A nanobody against a Cytophagaceae phosphatase-domain protein

The surface this nanobody covers is made of helices and neighboring loops, with hydrophobic, polar and acidic side chains. It belongs to a phosphotyrosine protein phosphatase I domain-containing protein from a Cytophagaceae bacterium. All structures here are modeled, and the effects on binding are estimates that no experiment has tested.

Target sequence: MKKNILIVCDNNTLYSKLAEAYFKKYAGHWKNIFSAGINIDSVLVSETLKVILAEDNLESTIDYTLKSVKEYNLNSFDYIIALTEQSFNDLKKELPEDRIILVNIETIRGQKMNSLESINDKIKLELFEFVKKGPIKRWLELN

Starting nanobody: EVQLVESGGGLVQAGGSLRLSCVASGIIISSYAMAWYRQPPGNERDWVATIYRSRTAYADSVKGRFTVSRDNAKNTLYLQMNSLEPEDTATYYCWDIGNQIWGQGTLVTVSS

Predicted structure:
């Protein structure tokens, strides 16, 4: 049975949508991939996100509708991945900490990331390692 | 600290042209997807145009009239606005998708 994975960031406008698209590309055959935000903003960035994803021909892989975590039954997911410290801390209010995996895309080795390309590369690298180079279960359990 | 400073707005007659500039500091704009938004008086901010790497995209209402570009050496984003219409009256903001800070904007008023 395919595992259900929810990827969460603060507002589901950019990073969790990017991660959903790339995760679907690399793991969508084996996993059901969803994304959501803790709080959702307006659709101010959806057109820009399409332009970004078009660079990798992924603009058709996701639903651009903003989704809140409140729209989901969080207990129905096998894994929940938080992309920021803020979203991780907010999720802990609803779920035990051991149900949530932090993959912090805002920093590299404690340094704040300062380009979209660096953040996008980190997302691709983390998902590639997750799918291609290590047991997906072990990575999820260690983080 | 990231700062985006818009300029070039003003009063212009319908059919006229303006070029807006957005000078960035604290980021390298070629490393980001950059966009223009506008907020008509009393309304929400609307997307206008995006530039990322070699790709550009435009709202339907401005296609063929507006052109987004950048000068990487000057770390400056541009919006060339031609054939302006009264409906283009708005405060224009430049925007980096990775930041969520809006500057003061630059007001464009198009008179009939």

Numbering runs sequentially along each chain rather than by an antibody scheme. Every replacement is in the nanobody, and each variant is built on and compared with the current lead, initially the starting design.

Problem. Tell me whether the Tyr52→Arg variant, altered in CDR2, gains or loses affinity for the target.

Solution. It is predicted to lose a great deal. The tyrosine rests against target Val51, Ile52, Glu55 and Leu116, whereas the variant has no reliable bound model. A flexible, charged chain probably substitutes poorly for a ring on this largely hydrophobic patch.

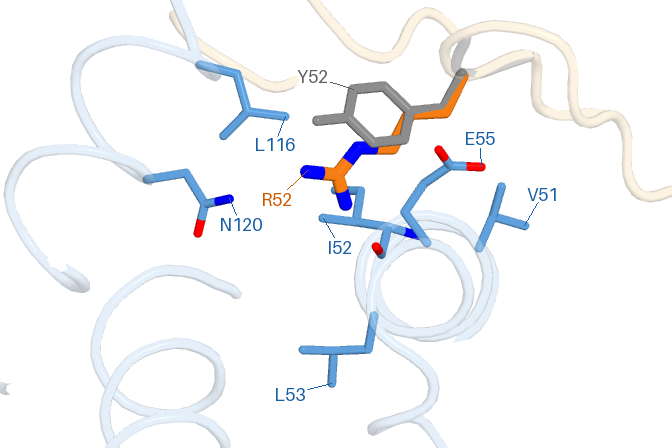
Tyr52→Arg overlaid on the earlier pose near target Val51, Ile52, Glu55 and Leu116, with the old side chain gray, the new one orange and target residues blue. In every panel, a dashed line is a polar contact in that particular model; the text counts only contacts that most of the models share.

Problem. Would Gly98→Asp, in CDR3, bind the target less well than the current lead?

Solution. Yes, far less well, by prediction. The glycine only grazes target Tyr15, and with aspartate the binding mode becomes uncertain. One plausible cause is the cost of burying a negative charge there.

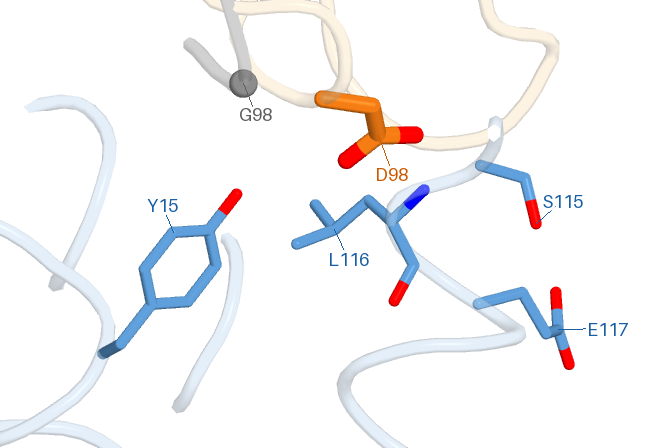
Gly98→Asp overlaid on the earlier pose near target Tyr15, Ser115, Leu116 and Glu117.

Problem. Is Thr50→Leu/Trp95→Val, spanning CDR2 and CDR3, likely to harm binding?

Solution. Yes, likely very harmful. Thr50 hydrogen-bonds to target Thr48 and packs against it and Val51, while Trp95 covers target Val45. Leucine lacks the hydroxyl and valine is much smaller than tryptophan, so either could explain why no convincing complex emerges.

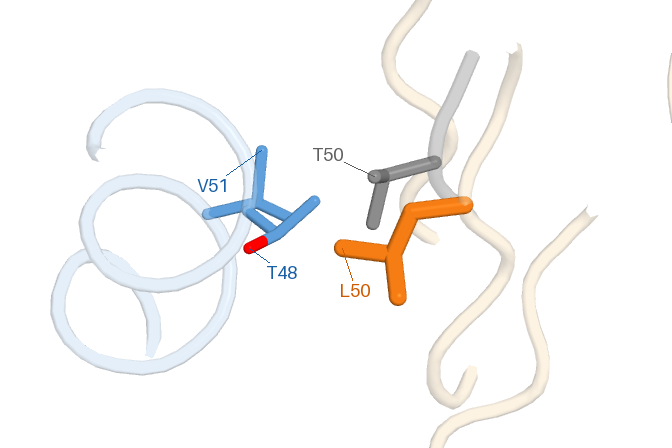
Thr50→Leu beside target Thr48 and Val51.

Problem. Does Ser31→Lys, in CDR1, gain or lose affinity?

Solution. Neither; predicted affinity is about the same. Both residues lie against target Ser115 and form a backbone-to-backbone hydrogen bond with target Leu116, which needs no particular side chain. Serine stays.

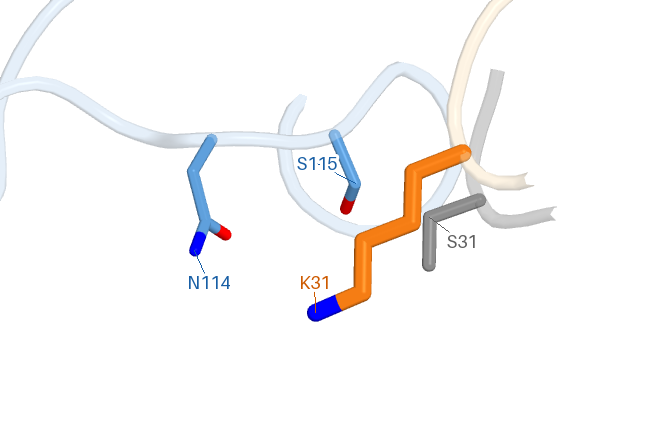
Ser31→Lys beside target Asn114 and Ser115.

Problem. Would Arg53→Glu/Gly98→Pro, in CDR2 and CDR3, bind less well than the current lead?

Solution. Yes, it is expected to bind much less well, and its placement is unresolved. Arg53 forms salt bridges with target Glu55 and Glu117, which a glutamate should repel. Proline could also distort the loop beside target Tyr15, so the blame cannot be assigned.

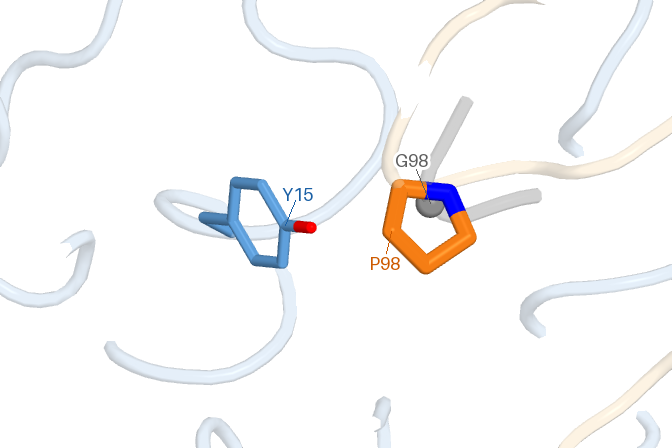
Gly98→Pro overlaid on the earlier pose near target Tyr15.

Problem. Is Arg55→Glu, in CDR2, likely to be harmful?

Solution. Yes, the predicted harm is large. The arginine packs against target Ala54 and Glu55, hydrogen-bonding to the backbone of the first and forming a salt bridge with the second. Reversing the charge presumably turns attraction into repulsion, and the variant finds no dependable fit.

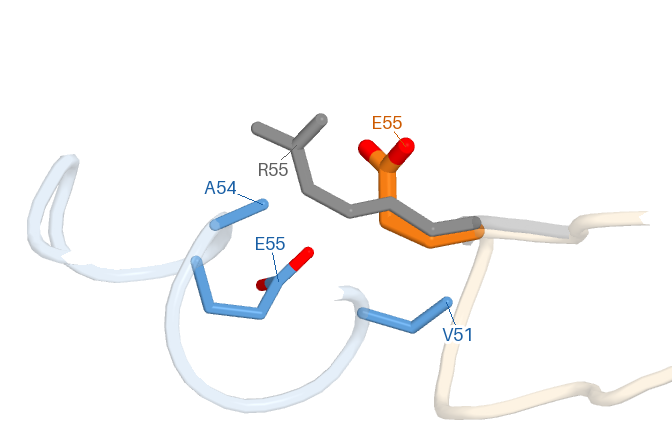
Arg55→Glu overlaid on the earlier pose near target Val51, Ala54 and Glu55.

Problem. Tell me whether Ser31→Ala, in CDR1, gains or loses affinity.

Solution. Neither, as modeled. Alanine keeps the contact with target Ser115 and the backbone bond to Leu116, so the serine hydroxyl seems dispensable. Nanobody Gln100 picks up a hydrogen bond to target Asn11 without evident benefit, and the lead is unchanged.

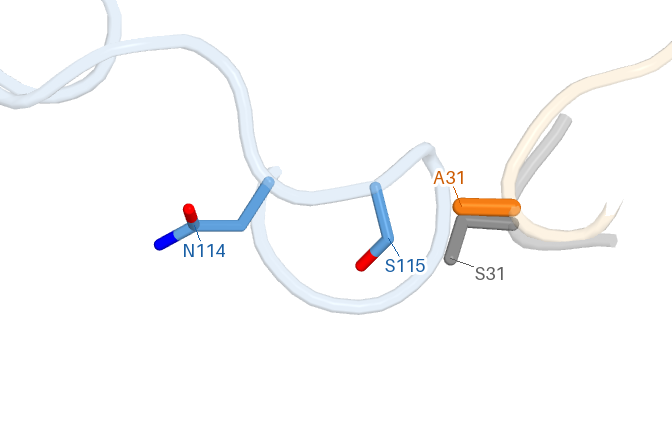
Ser31→Ala beside target Asn114 and Ser115.

Problem. Would Tyr32→Gln/Tyr52→Met, in CDR1 and CDR2, bind less well than the current lead?

Solution. Yes, the predicted drop is steep, with no trustworthy pose. Tyr32 lies along target Asn114, Ser115 and Leu116 and hydrogen-bonds to the backbone there, while Tyr52 covers the patch around target Ile52. Flexible chains may fit less snugly than rings, but the two effects cannot be separated.

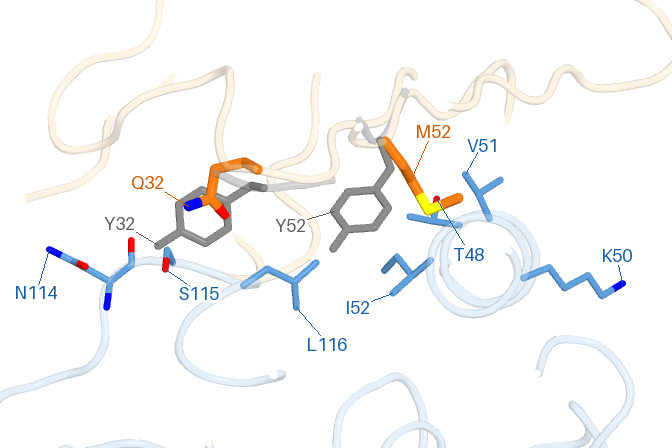
Tyr32→Gln/Tyr52→Met overlaid on the earlier pose near target Val51, Ile52, Asn114, Ser115 and Leu116.

Problem. Is Tyr32→Asn/Tyr52→Arg, at the same positions, likely to be harmful?

Solution. Yes, likely severely so. The same tyrosine contacts are given up, and no clear binding mode replaces them. Tyr52→Arg alone already causes a large predicted loss, so we learn little about asparagine at 32.

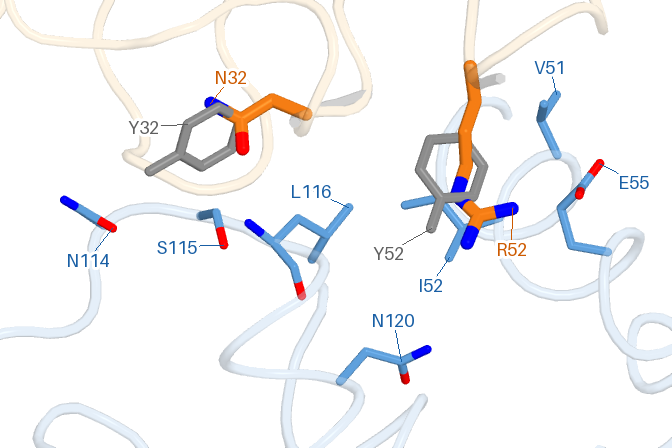
Tyr32→Asn/Tyr52→Arg overlaid on the earlier pose near target Val51, Ile52, Glu55, Asn114 and Leu116.

Problem. Does Tyr52→Val/Arg55→His, both in CDR2, gain or lose affinity?

Solution. It loses heavily in the prediction, and cannot be placed with confidence. Valine has less reach than tyrosine across target Val51, Ile52 and Leu116. Histidine, short and mostly uncharged, is unlikely to keep the salt bridge to target Glu55. Either may be responsible.

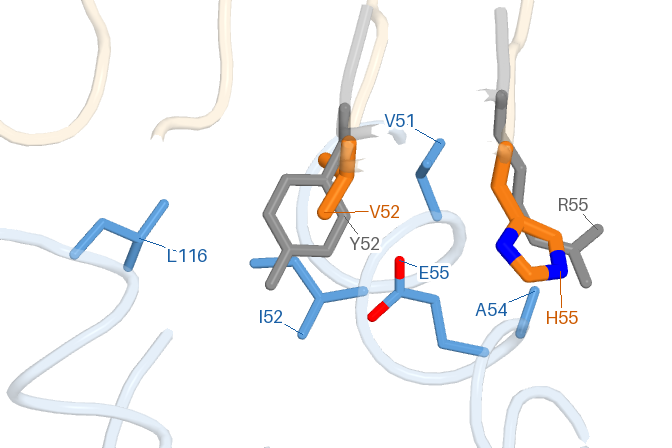
Tyr52→Val/Arg55→His beside target Val51, Ile52, Ala54, Glu55 and Leu116.

Problem. Would Ala35→Val, in CDR1, bind less well than the current lead?

Solution. No, it is predicted to bind better. Alanine hardly reaches target Thr48, whereas valine packs against it, apparently filling a small gap. Elsewhere, Gln100 gains a hydrogen bond to target Asn11, while Tyr52 loses contact with target Val51 and Ile97 with target Ile52. This variant becomes the current lead.

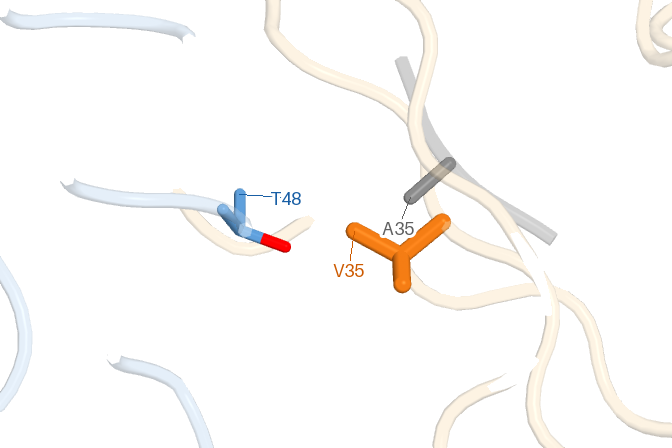
Ala35→Val beside target Thr48.

Problem. Is Arg55→Lys, in CDR2, likely to be harmful?

Solution. Yes, likely harmful. Lysine still touches target Ala54 and Glu55, but the salt bridge, the backbone hydrogen bond and a contact with target Val51 disappear. Positive charge alone seems insufficient; arginine's longer reach and broad guanidinium group probably let it engage both partners. Arginine stays.

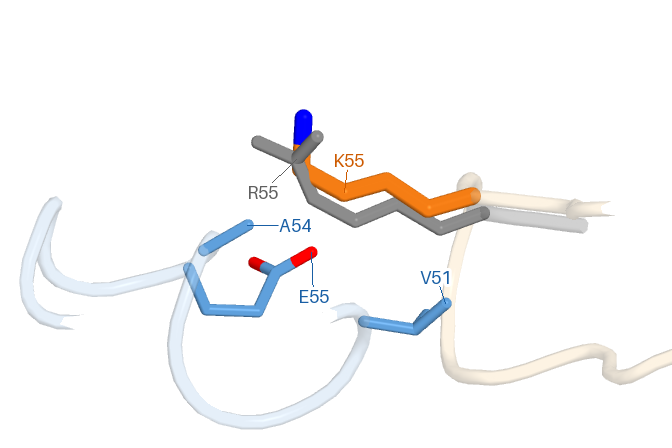
Arg55→Lys beside target Val51, Ala54 and Glu55.

Problem. Tell me whether Tyr32→His, in CDR1, gains or loses affinity.

Solution. It gains predicted affinity. Both rings lie against target Asn114 and Ser115, and histidine makes its own hydrogen bond to Asn114 in place of tyrosine's bond to that residue's backbone. Gln100 loses its bond to target Asn11. A compact polar ring may suit this loop, though the contacts do not clearly explain the gain. His32 joins Val35 in the current lead.

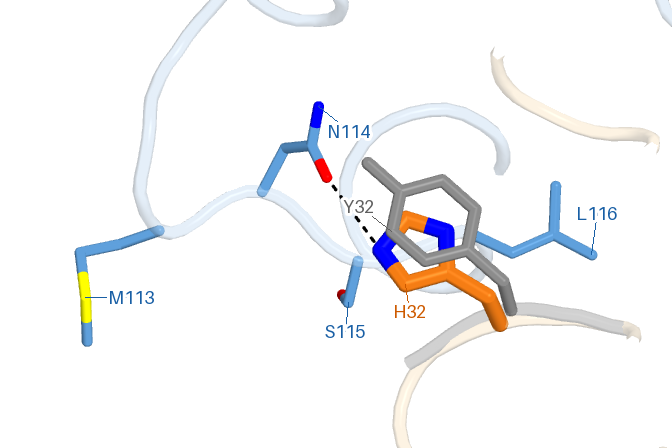
Tyr32→His beside target Met113, Asn114, Ser115 and Leu116.

Problem. Would Gly98→Leu/Asn99→Thr, in CDR3, bind less well than the current lead?

Solution. No, it is expected to bind better. In the lead, Gly98 offers a backbone hydrogen bond to target Tyr15; leucine instead nestles among target Leu14, Tyr15, Asn114, Ser115 and Ile119. Asn99 only brushes target Arg109 and Asn114, and threonine makes no lasting contact. Ile97 regains target Ile52 and Gln100 regains Asn11, while His32 gives up its hydrogen bond to Asn114.

Filling a partly hydrophobic hollow is a plausible explanation, and would fit the trouble with aspartate at 98, but neither replacement is tested alone. Both are carried forward.

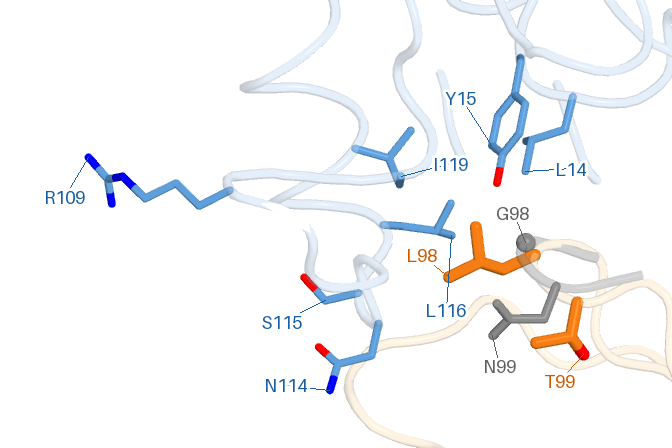
Gly98→Leu/Asn99→Thr beside target Leu14, Tyr15, Arg109, Asn114, Ser115 and Ile119.

Problem. Is Val35→Tyr, in CDR1, likely to be harmful?

Solution. Yes, the expected loss is large. Valine sits against target Thr48, and tyrosine leaves no credible bound arrangement. A gap that accepts the step from alanine to valine probably cannot hold an aromatic ring. Valine stays.

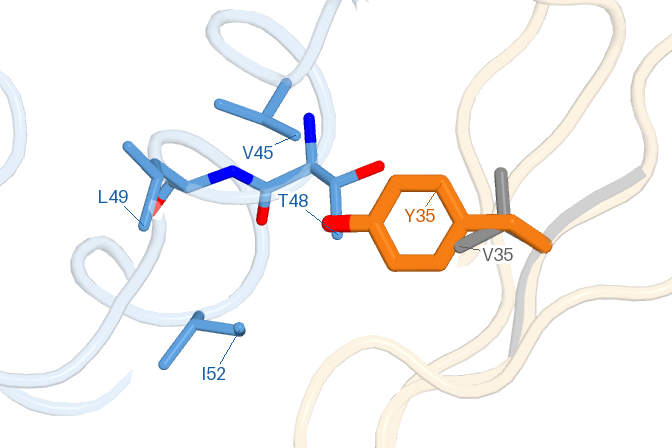
Val35→Tyr overlaid on the earlier pose near target Val45, Thr48, Leu49 and Ile52.

Problem. Does Ser31→Gln, in CDR1, gain or lose affinity?

Solution. Neither; computed affinity holds about steady. The contact with target Ser115 and the backbone bond to Leu116 persist, as with lysine and alanine, suggesting that the main chain does the work here. Serine is retained.

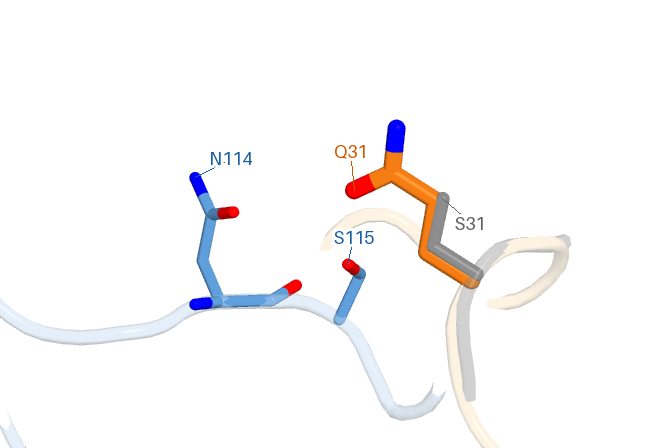
Ser31→Gln beside target Asn114 and Ser115.

Problem. Would Leu98→Val, in CDR3, bind less well than the current lead?

Solution. No, about as well, by prediction. Valine keeps target Leu14 and Ile119, lets go of Tyr15, Asn114 and Ser115, and picks up Leu116. The hollow appears to accept more than one aliphatic shape. Leucine remains.

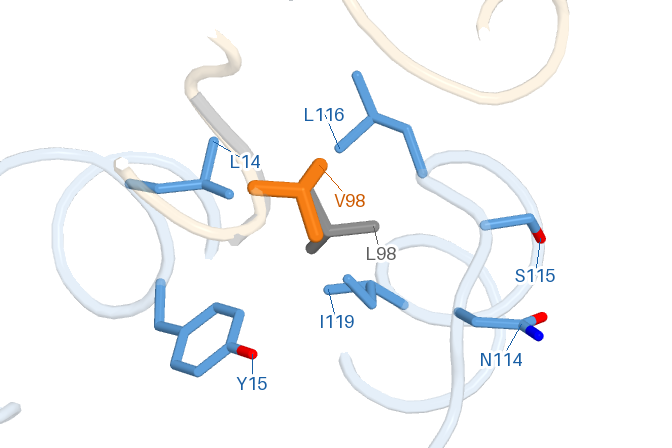
Leu98→Val beside target Leu14, Tyr15, Leu116 and Ile119.

Problem. Is Arg53→Lys/Leu98→Ile, in CDR2 and CDR3, likely to be harmful?

Solution. No, likely neutral. Lysine keeps the salt bridge to target Glu55 and adds one to Glu117. Isoleucine retains target Ser115 and Ile119 and trades Leu14, Tyr15 and Asn114 for Leu116, while Ile97 slips off target Val45. Both replacements may be tolerated, or their effects may cancel. Neither is adopted.

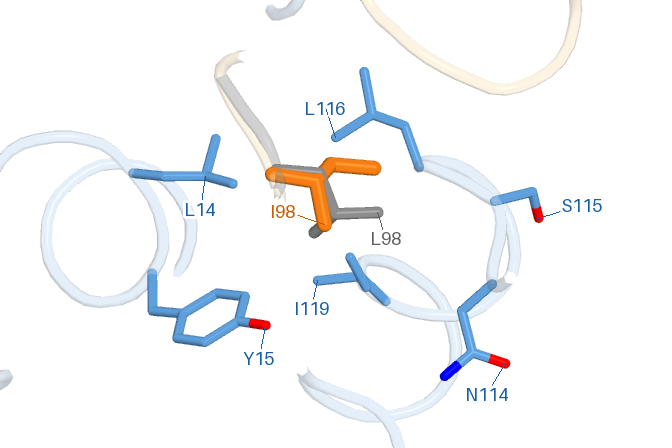
Leu98→Ile beside target Leu14, Tyr15, Ser115, Leu116 and Ile119.

The best design overall carries Tyr32→His/Ala35→Val/Gly98→Leu/Asn99→Thr. It is predicted to bind far better than the starting nanobody, and its interface is modeled with confidence.

Final nanobody: EVQLVESGGGLVQAGGSLRLSCVASGIIISSHAMVWYRQPPGNERDWVATIYRSRTAYADSVKGRFTVSRDNAKNTLYLQMNSLEPEDTATYYCWDILTQIWGQGTLVTVSS

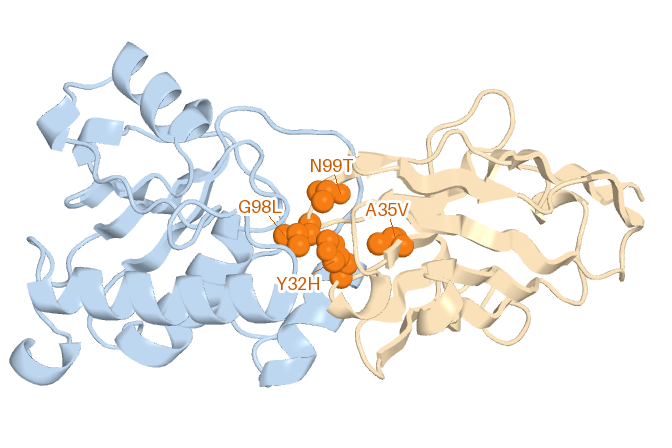
The whole final complex, with the target pale blue, the nanobody pale orange and the side chains that differ from the start as orange spheres.

What, then, does this target want? The predictions favor hydrophobic packing sized to the space available. That means valine at nanobody position 35 against target Thr48, and leucine, valine or isoleucine at 98 beside target Ile119. They favor keeping Tyr52 over target Ile52 and Leu116, and placing histidine at 32 against the Asn114 loop. Opposite target Glu55 they favor positive charge: arginine specifically at 55, and arginine or perhaps lysine at 53.

Thr50 and Trp95 are best kept, though they are only tested together. Nanobody Ala33, Tyr37, Trp47, Ile97, Gln100 and Trp102 also contact the target in the final model, but are never varied. Position 31 supplies a backbone hydrogen bond and tolerates every side chain tried.

The predictions argue against acidic residues at 55 and 98, and probably at 53, against a bulky ring at 35, and against giving up the tyrosine at 52.